The target is a DUF192 domain-containing protein from Bacillota.

Target sequence: MILRNLSTDEEIAHYIQSAYTFTKRLKGLMFTDELNSGYGLHILPCQSVHTHFMRYPIDVVYCNKSLYVIDIDENLPPGKFGKRRKGAHSVLELPTGTVAHSTLQIGHQLELR

Starting binder sequence: GLSEEMFKEFASVPLPDLIEIARMLLEELEEFEEEEEGEEEREEFKEILKKFLEDPEEGKEELFMFIVEIIEAVAEEEAEQQ

Predicted structure:
């Protein structure tokens, strides 16, 4: 899937994988060696994350049911808990630095296609 | 292969952190129960988490083995789709 910022008409990532079943959500990015630029994971349903068993830091984008951005954790290192985000219904896990090098902001609407 | 490396990484997590992970996972499973996923692995995982939280030393091995089994199954499925 391609991740686009509809609010700014920017393609953020081009290889977003889906974690929409329990088993895929449980696995997430655990025990993986890297997350390449332009890649990511969309986890649905989800409102909180942890980075235990991660081997690299990530950017975390919290979205509501309509894919509006409601909060962001940039550069979340391995072995941490993200805060629970009320109103979040899905999460995007992206390479660290993706948010900083994009137009993505809280309140923007995203699209996955 | 992957199970040996995962076991070492799992064993390196302090027990208090593993307990907090288990609490977070159980809360999320209960929060989204109404999404009606209906997966047997989901219900089994909830019971494993409850057992682990009741007696972490007793439940730790079952929790680990379940997670490994799920990760290996997902990794195999993903390899077949390439």
């Amino acid at each position: 899937m391609i991740l686009r910022n509809l609010s700014t008409d920017e393609e953020i990532a081009h290889y977003i994988q889906s974690a929409y079943t329990f088993t895929k959500r449980l696995k997430g990015l655990m025990f993986t060696d890297e997350l390449n630029s332009g890649y990511g994971l969309h986890i649905l349903p989800c409102q909180s994350v942890h980075t235990h068993f991660m081997r690299y830091p990530i950017d975390v984008v919290y979205c509501n049911k309509s894919l509006y951005v409601i909060d962001i954790d940039e550069n979340l290192p391995p072995g941490k808990f993200g805060k629970r985000r009320k109103g979040a219904h899905s999460v995007l896990e992206l390479p660290t630095g993706t948010v900083a090098h994009s137009t993505l902001q809280i309140g923007h609407q995203l699209e996955l296609r | 292969g992957l199970s040996e490396e995962m076991f070492k990484e799992f064993a390196s997590v302090p027990l208090p952190d593993l307990i907090e992970i288990a609490r977070m996972l159980l809360e999320e499973l209960e929060e989204f129960e109404e999404e009606e996923e209906g997966e047997e692995e989901r219900e089994e995982f909830k019971e494993i988490l409850k057992k682990f939280l009741e007696d972490p030393e007793e439940g730790k091995e079952e929790l680990f083995m379940f997670i490994v089994e799920i990760i290996e199954a997902v990794a195999e499925e993903e390899a077949e789709q390439q």

All structures and binding effects here are model predictions, not experimental findings.

## Variant 1

The binder gets arginine in place of Met6, which packs on target Phe31, and methionine in place of Val13, which packs on target Phe53. The predicted effect is that binding gets neither stronger nor weaker, so the starting design remains the parent. Both contacts survive, and Met13 also reaches target His52. Arginine's long stem can probably stand in for methionine here.

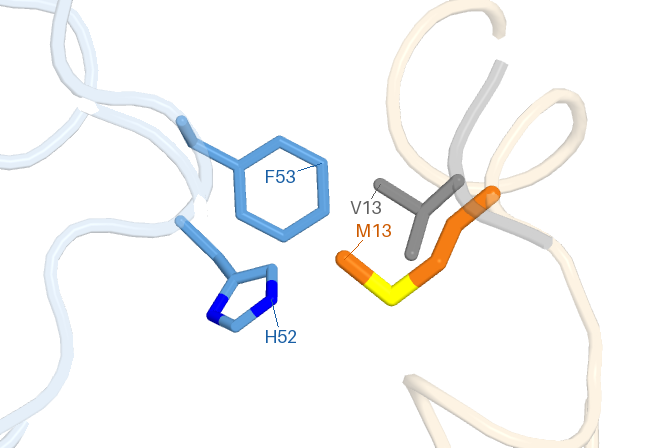
Methionine in place of Val13 near target His52 and Phe53, with the old side chain gray, the new one orange and target residues blue. Throughout, dashed lines are the polar contacts of just the one model drawn; the discussion ignores those that don't recur across predictions.

## Variant 2

This has glutamate in place of Met24, tyrosine in place of Phe32 and valine in place of Glu39. The originals touch, respectively, target Ser48 through His50 plus Phe81, Pro45 through Gln47, and Phe22. The edits seem unfavorable to predicted binding and are dropped. Tyr32 gains a backbone hydrogen bond to target Gln47, but Val39 loses contact and Glu24 keeps only target Phe81. A charge probably replaces methionine's broad packing poorly.

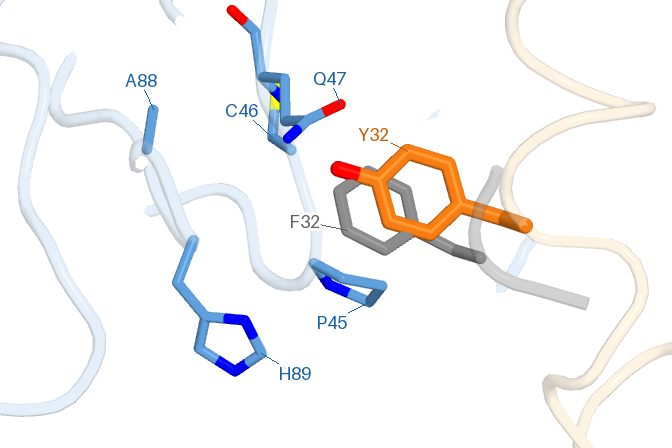
Tyrosine in place of Phe32, with target Pro45, Cys46 and Gln47.

## Variant 3

Serine goes in place of Asp17, which grazes target His52 and Phe81, and lysine in place of Glu20, which packs on that Phe81. The modeled pair appears to leave binding unaffected, and the parent stays. Contacts are unchanged despite the charge reversal, suggesting that position 20 packs through its carbon stem.

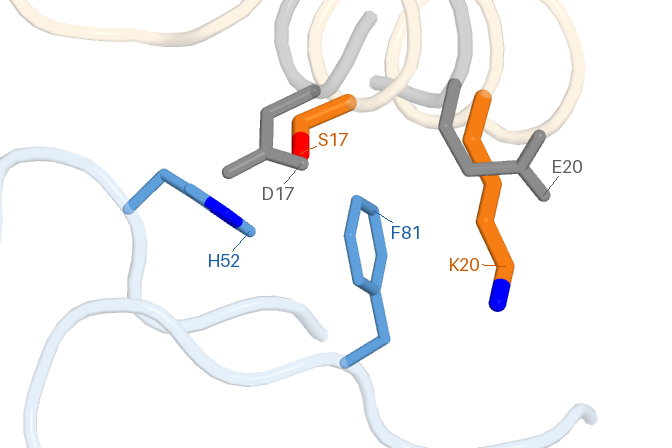
Serine in place of Asp17 and lysine in place of Glu20, with target His52 and Phe81.

## Variant 4

Here we have tryptophan in place of Glu28, leucine in place of Glu41 and glutamine in place of Glu78. Glu28 hydrogen-bonds to target Gln47 and Ser48, Glu41 packs on target Phe22, and Glu78 pairs with target Lys27. Modeling suggests the binder loses affinity, so the parent stays. Leu41 keeps its contact, Trp28 moves onto target Arg25 and Leu26, and Gln78 disengages. The lost hydrogen bonds and salt bridge may outweigh the new packing.

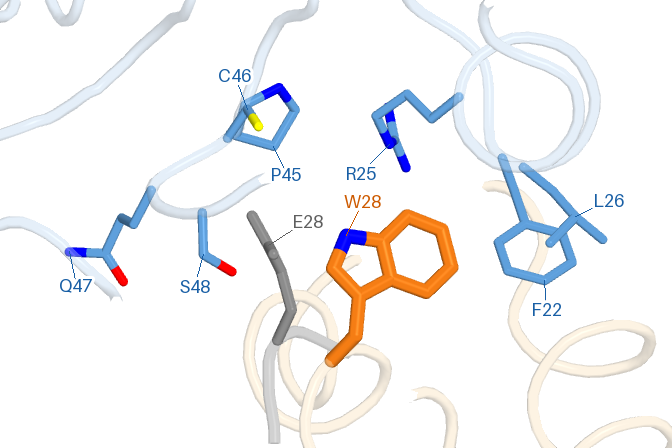
Tryptophan in place of Glu28, with target Arg25, Leu26, Gln47 and Ser48.

## Variant 5

The edits are methionine in place of Phe10, arginine in place of Glu20 and aspartate in place of Glu37. The first two positions pack on target Phe53 and Phe81, respectively, while the third has no stable contact. Binding is predicted to get stronger, making this the new parent. The edited positions keep the same partners, and binder Ile71 picks up target Met30. Flexible methionine may fit better, but the contacts offer no clear explanation.

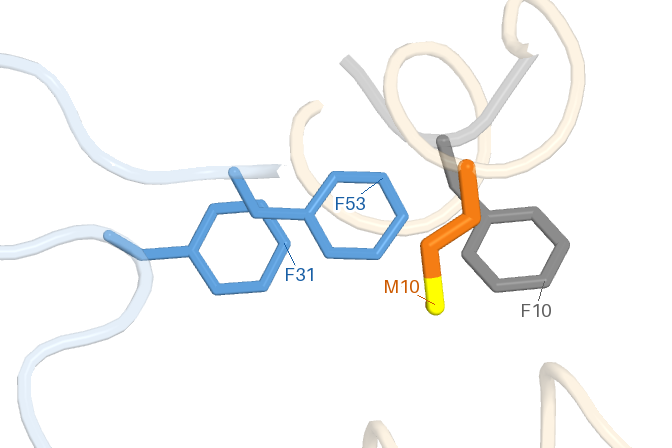
Methionine in place of Phe10, with target Phe31 and Phe53.

## Variant 6

Alanine goes in place of Met10, Ile70 and Glu78, which contact target Phe53, Thr23 and Leu26, and Lys27, respectively. This seems strongly unfavorable to predicted binding and is discarded. Ala10 still touches target Phe53, but Ala70 loses Leu26 and Ala78 loses the salt bridge. A methyl group is probably too short to do these jobs.

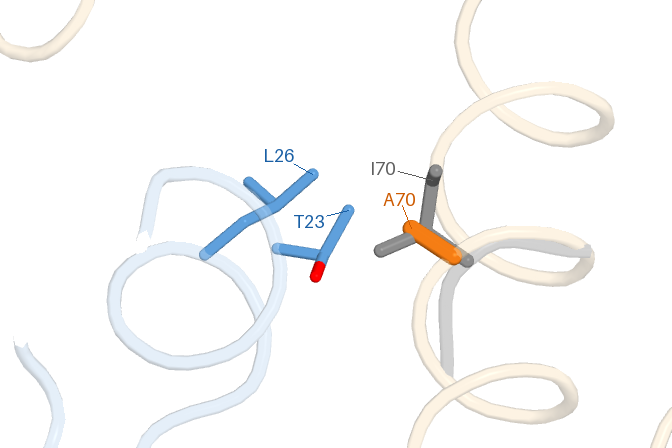
Alanine in place of Ile70, with target Thr23 and Leu26.

## Variant 7

Next is aspartate in place of Glu31, which brushes target Gln47 and Arg84, with serine in place of Glu39, which hydrogen-bonds to the target's Phe22 backbone. Modeled binding appears unaffected, so the parent stays. Asp31 gains a hydrogen bond to target Gln47 and a salt bridge to Arg84, while Ser39 loses its bond. The changes may cancel out.

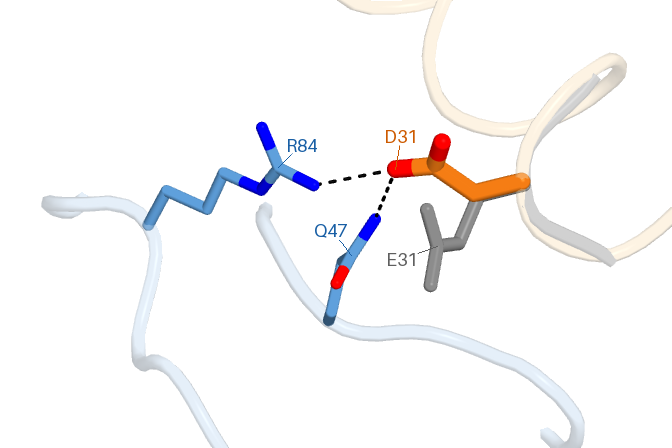
Aspartate in place of Glu31, with target Gln47 and Arg84.

## Variant 8

This has glutamine in place of Arg20, which packs on target Phe81, and tyrosine in place of Phe45, which packs on target Phe22 and Leu26. Modeling suggests a gain in affinity, and this becomes the parent. Gln20 keeps its partner, Tyr45 trades target Leu26 for Thr23, and binder Asp17 now hydrogen-bonds to target His52. Tyrosine may suit the more polar neighbor, though neither edit is tested alone.

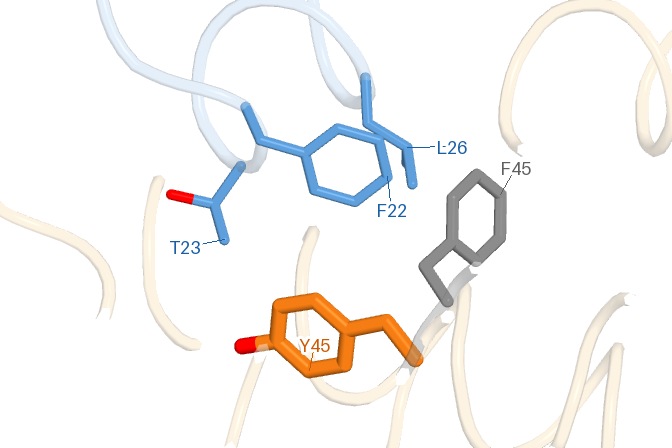
Tyrosine in place of Phe45, with target Phe22, Thr23 and Leu26.

## Variant 9

The edits are arginine in place of Glu9, tyrosine in place of Asp17 and methionine in place of Glu28. The three acids bond to target Arg55, His52 and Arg25, respectively. The predicted effect is that binding gets much weaker, so the parent stays. The binder shifts, Tyr17 loses contact, Met28 packs on target Leu26, and Arg9 sits near target Arg55. Losing three polar pairings while bringing like charges together is a plausible cause.

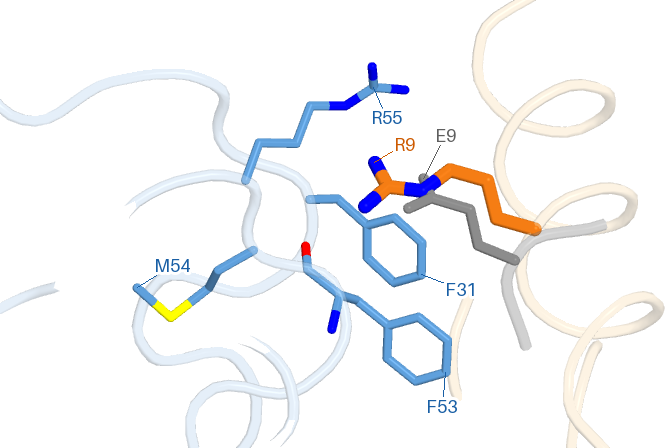
Arginine in place of Glu9, with target Phe31, Phe53 and Arg55.

## Variant 10

Leucine goes in place of Glu5, proline in place of Glu36 and valine in place of Ile67. The originals respectively pair with target Arg55, pack on Thr21 and skim Leu26. The set seems highly unfavorable to predicted binding and is dropped. None of the replacements holds a contact, and binder Asp17 loses target His52 and Phe81. Proline might distort its loop, but several losses could be adding up.

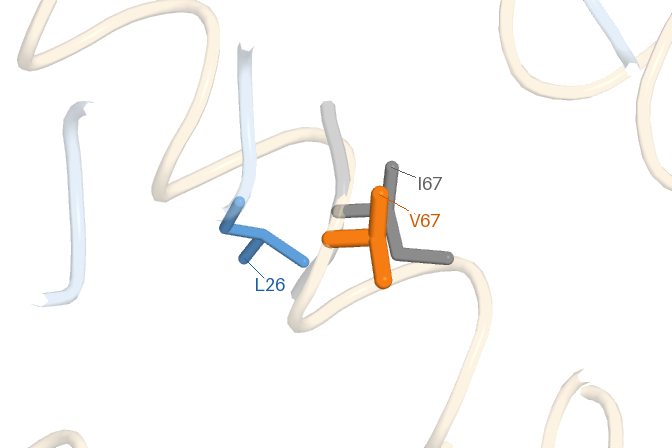
Valine in place of Ile67, with target Leu26.

## Variant 11

Here arginine is in place of Leu25 and histidine in place of Phe66. Both originals pack on target Phe22 and Leu26. The modeled pair appears to impair binding severely, so the parent stays. Arg25 of the binder turns to hydrogen-bond with the target's Ser48 backbone, and His66 disengages. Polar side chains probably cannot replace the hydrophobic cover on this target helix.

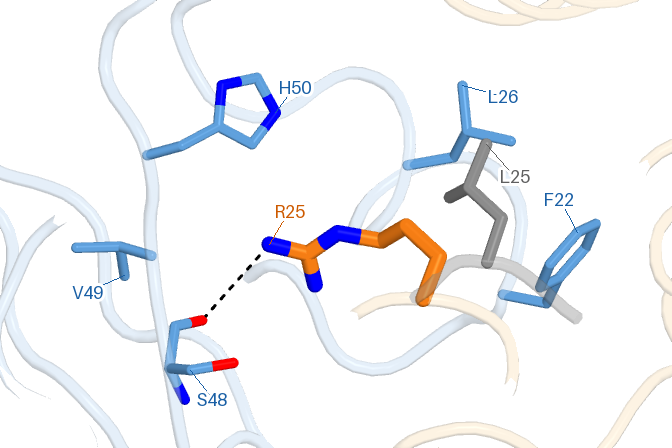
Arginine in place of Leu25, with target Phe22, Leu26 and Ser48.

## Variant 12

This has tyrosine in place of Met6, arginine in place of Gln20 and glycine in place of Glu34. Met6 and Gln20 pack on target Phe31 and Phe81, respectively, while Glu34 touches target Thr21, Phe22 and Arg25. Modeling suggests a large loss of affinity, and the parent stays. Tyr6 and Arg20 keep their partners, but Gly34 touches nothing. Glycine removes a salt bridge and may also loosen the loop.

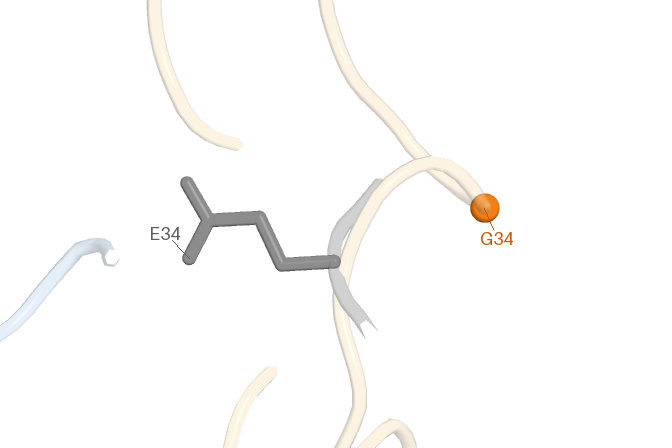
Glycine in place of Glu34, with the old binder overlaid on the new pose and no target residue near enough to draw.

## Variant 13

The edits are valine in place of Leu29, isoleucine in place of Glu36 and glutamine in place of Glu78, whose target partners are Phe22, Thr21 and Lys27, respectively. Binding is expected to get far weaker, so they are discarded. Val29 and Ile36 both touch target Phe22, while binder Glu34 loses its contacts. Neutral Gln78 only grazes Lys27, again suggesting that this salt bridge matters.

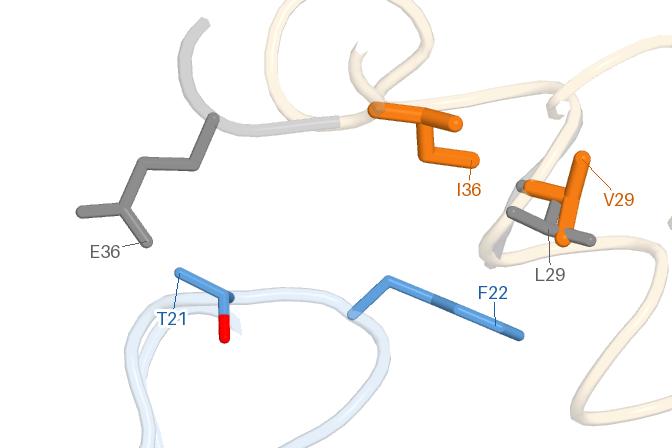
Valine in place of Leu29 and isoleucine in place of Glu36, with target Thr21 and Phe22.

## Variant 14

Arginine goes in place of both Met6, on target Phe31, and Gln20, on target Phe81. The pair seems unfavorable to predicted binding, and the parent stays. Both contacts persist, and only binder Glu34's packing on target Thr21 disappears. Each arginine was tolerated earlier in other combinations, so the cause is unclear.

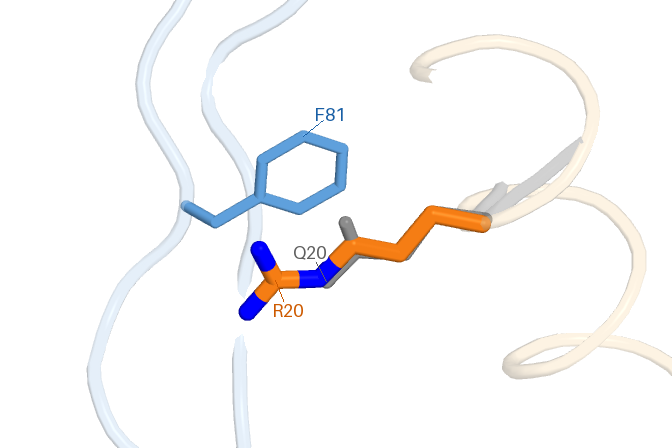
Arginine in place of Gln20, with target Phe81.

## Variant 15

This has phenylalanine in place of Gln20, aspartate in place of Leu29 and tyrosine in place of Phe32, which pack on target Phe81, Phe22 and Pro45, respectively. In the model, binding appears greatly impaired, so the parent stays. Phe20 keeps its partner and Tyr32 hydrogen-bonds to target Gln47, but Asp29 loses contact and the binder shifts. A short acid is probably a poor neighbor for target Phe22.

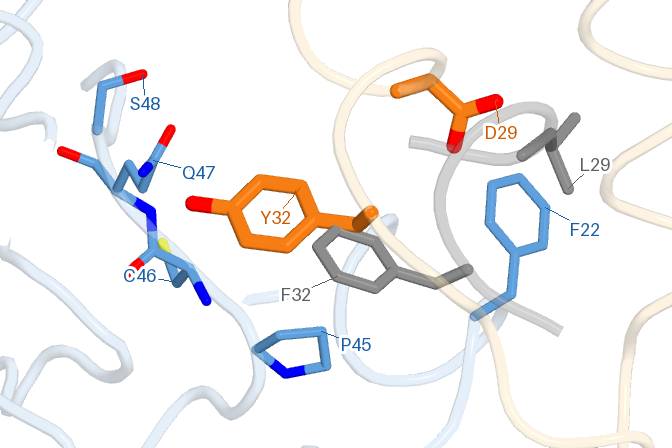
Tyrosine in place of Phe32 and aspartate in place of Leu29, with target Phe22, Pro45 and Gln47.

## Variant 16

Valine goes in place of Glu5, threonine in place of Phe32 and tryptophan in place of Glu34. Glu5 pairs with target Arg55, Phe32 packs on target Pro45, and Glu34 engages target Thr21, Phe22 and Arg25. Modeling suggests affinity is retained, and the parent stays. Val5 and Thr32 make only glancing contact, while Trp34 packs on target Phe22. Both salt bridges therefore look dispensable, perhaps because tryptophan adds packing that glycine could not.

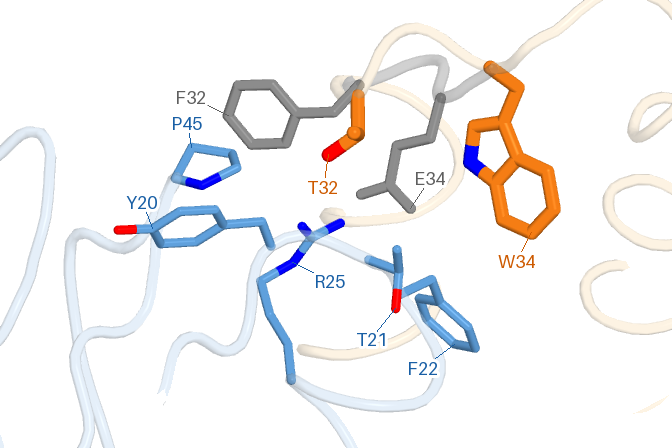
Tryptophan in place of Glu34 and threonine in place of Phe32, with target Thr21, Phe22, Arg25 and Pro45.

## Variant 17

The edits are valine in place of Gln20, aspartate in place of Ile71 and glutamate in place of Val74. Gln20 packs on target Phe81, Ile71 on target Lys27 and Phe31, and Val74 on target Thr23, Lys24 and Lys27. The likely effect is that predicted binding gets much weaker, so the parent stays. Val20 keeps its partner, Glu74 hydrogen-bonds to target Thr23, and Asp71 pairs with Lys27 but loses Phe31. The new bonds may not repay the cost of burying two acids.

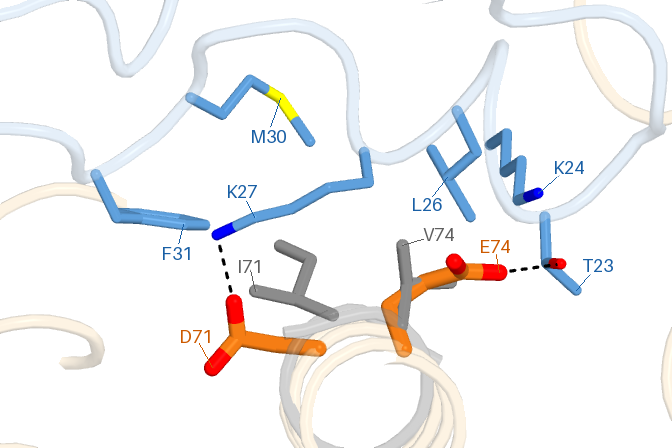
Aspartate in place of Ile71 and glutamate in place of Val74, with target Thr23, Lys24, Lys27 and Phe31.

## What the predictions favor

The best design is variant 8, which carries Met10, Gln20, Asp37 and Tyr45. It is predicted to bind far better than the start, with a confidently modeled interface.

Final sequence: GLSEEMFKEMASVPLPDLIQIARMLLEELEEFEEEEDGEEEREEYKEILKKFLEDPEEGKEELFMFIVEIIEAVAEEEAEQQ

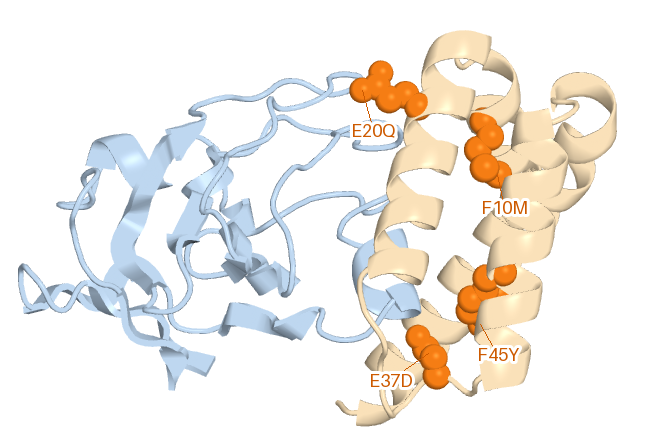
The final complex, with the target pale blue, the binder pale orange and side chains that differ from the start as orange spheres.

Because edits always came in groups, individual preferences are inferences. The predictions favor hydrophobic cover on the target helix bearing Phe22, Leu26 and Lys27, supplied by binder Leu25, Leu29, Tyr45, Phe66, Ile70, Ile71 and Val74. Binder Met6, Met10, Ile21 and Met24 extend that packing across target Phe31, Phe53, His50 and Phe81.

Around this core, they favor acids at binder positions 9, 28 and 78, facing target Arg55, Arg25 and Lys27. Glutamine suits position 20, while positions 5, 32 and 34 have some latitude. Avoid charging or shrinking the hydrophobic core, even to gain a hydrogen bond, and avoid placing a positive charge against target Arg55.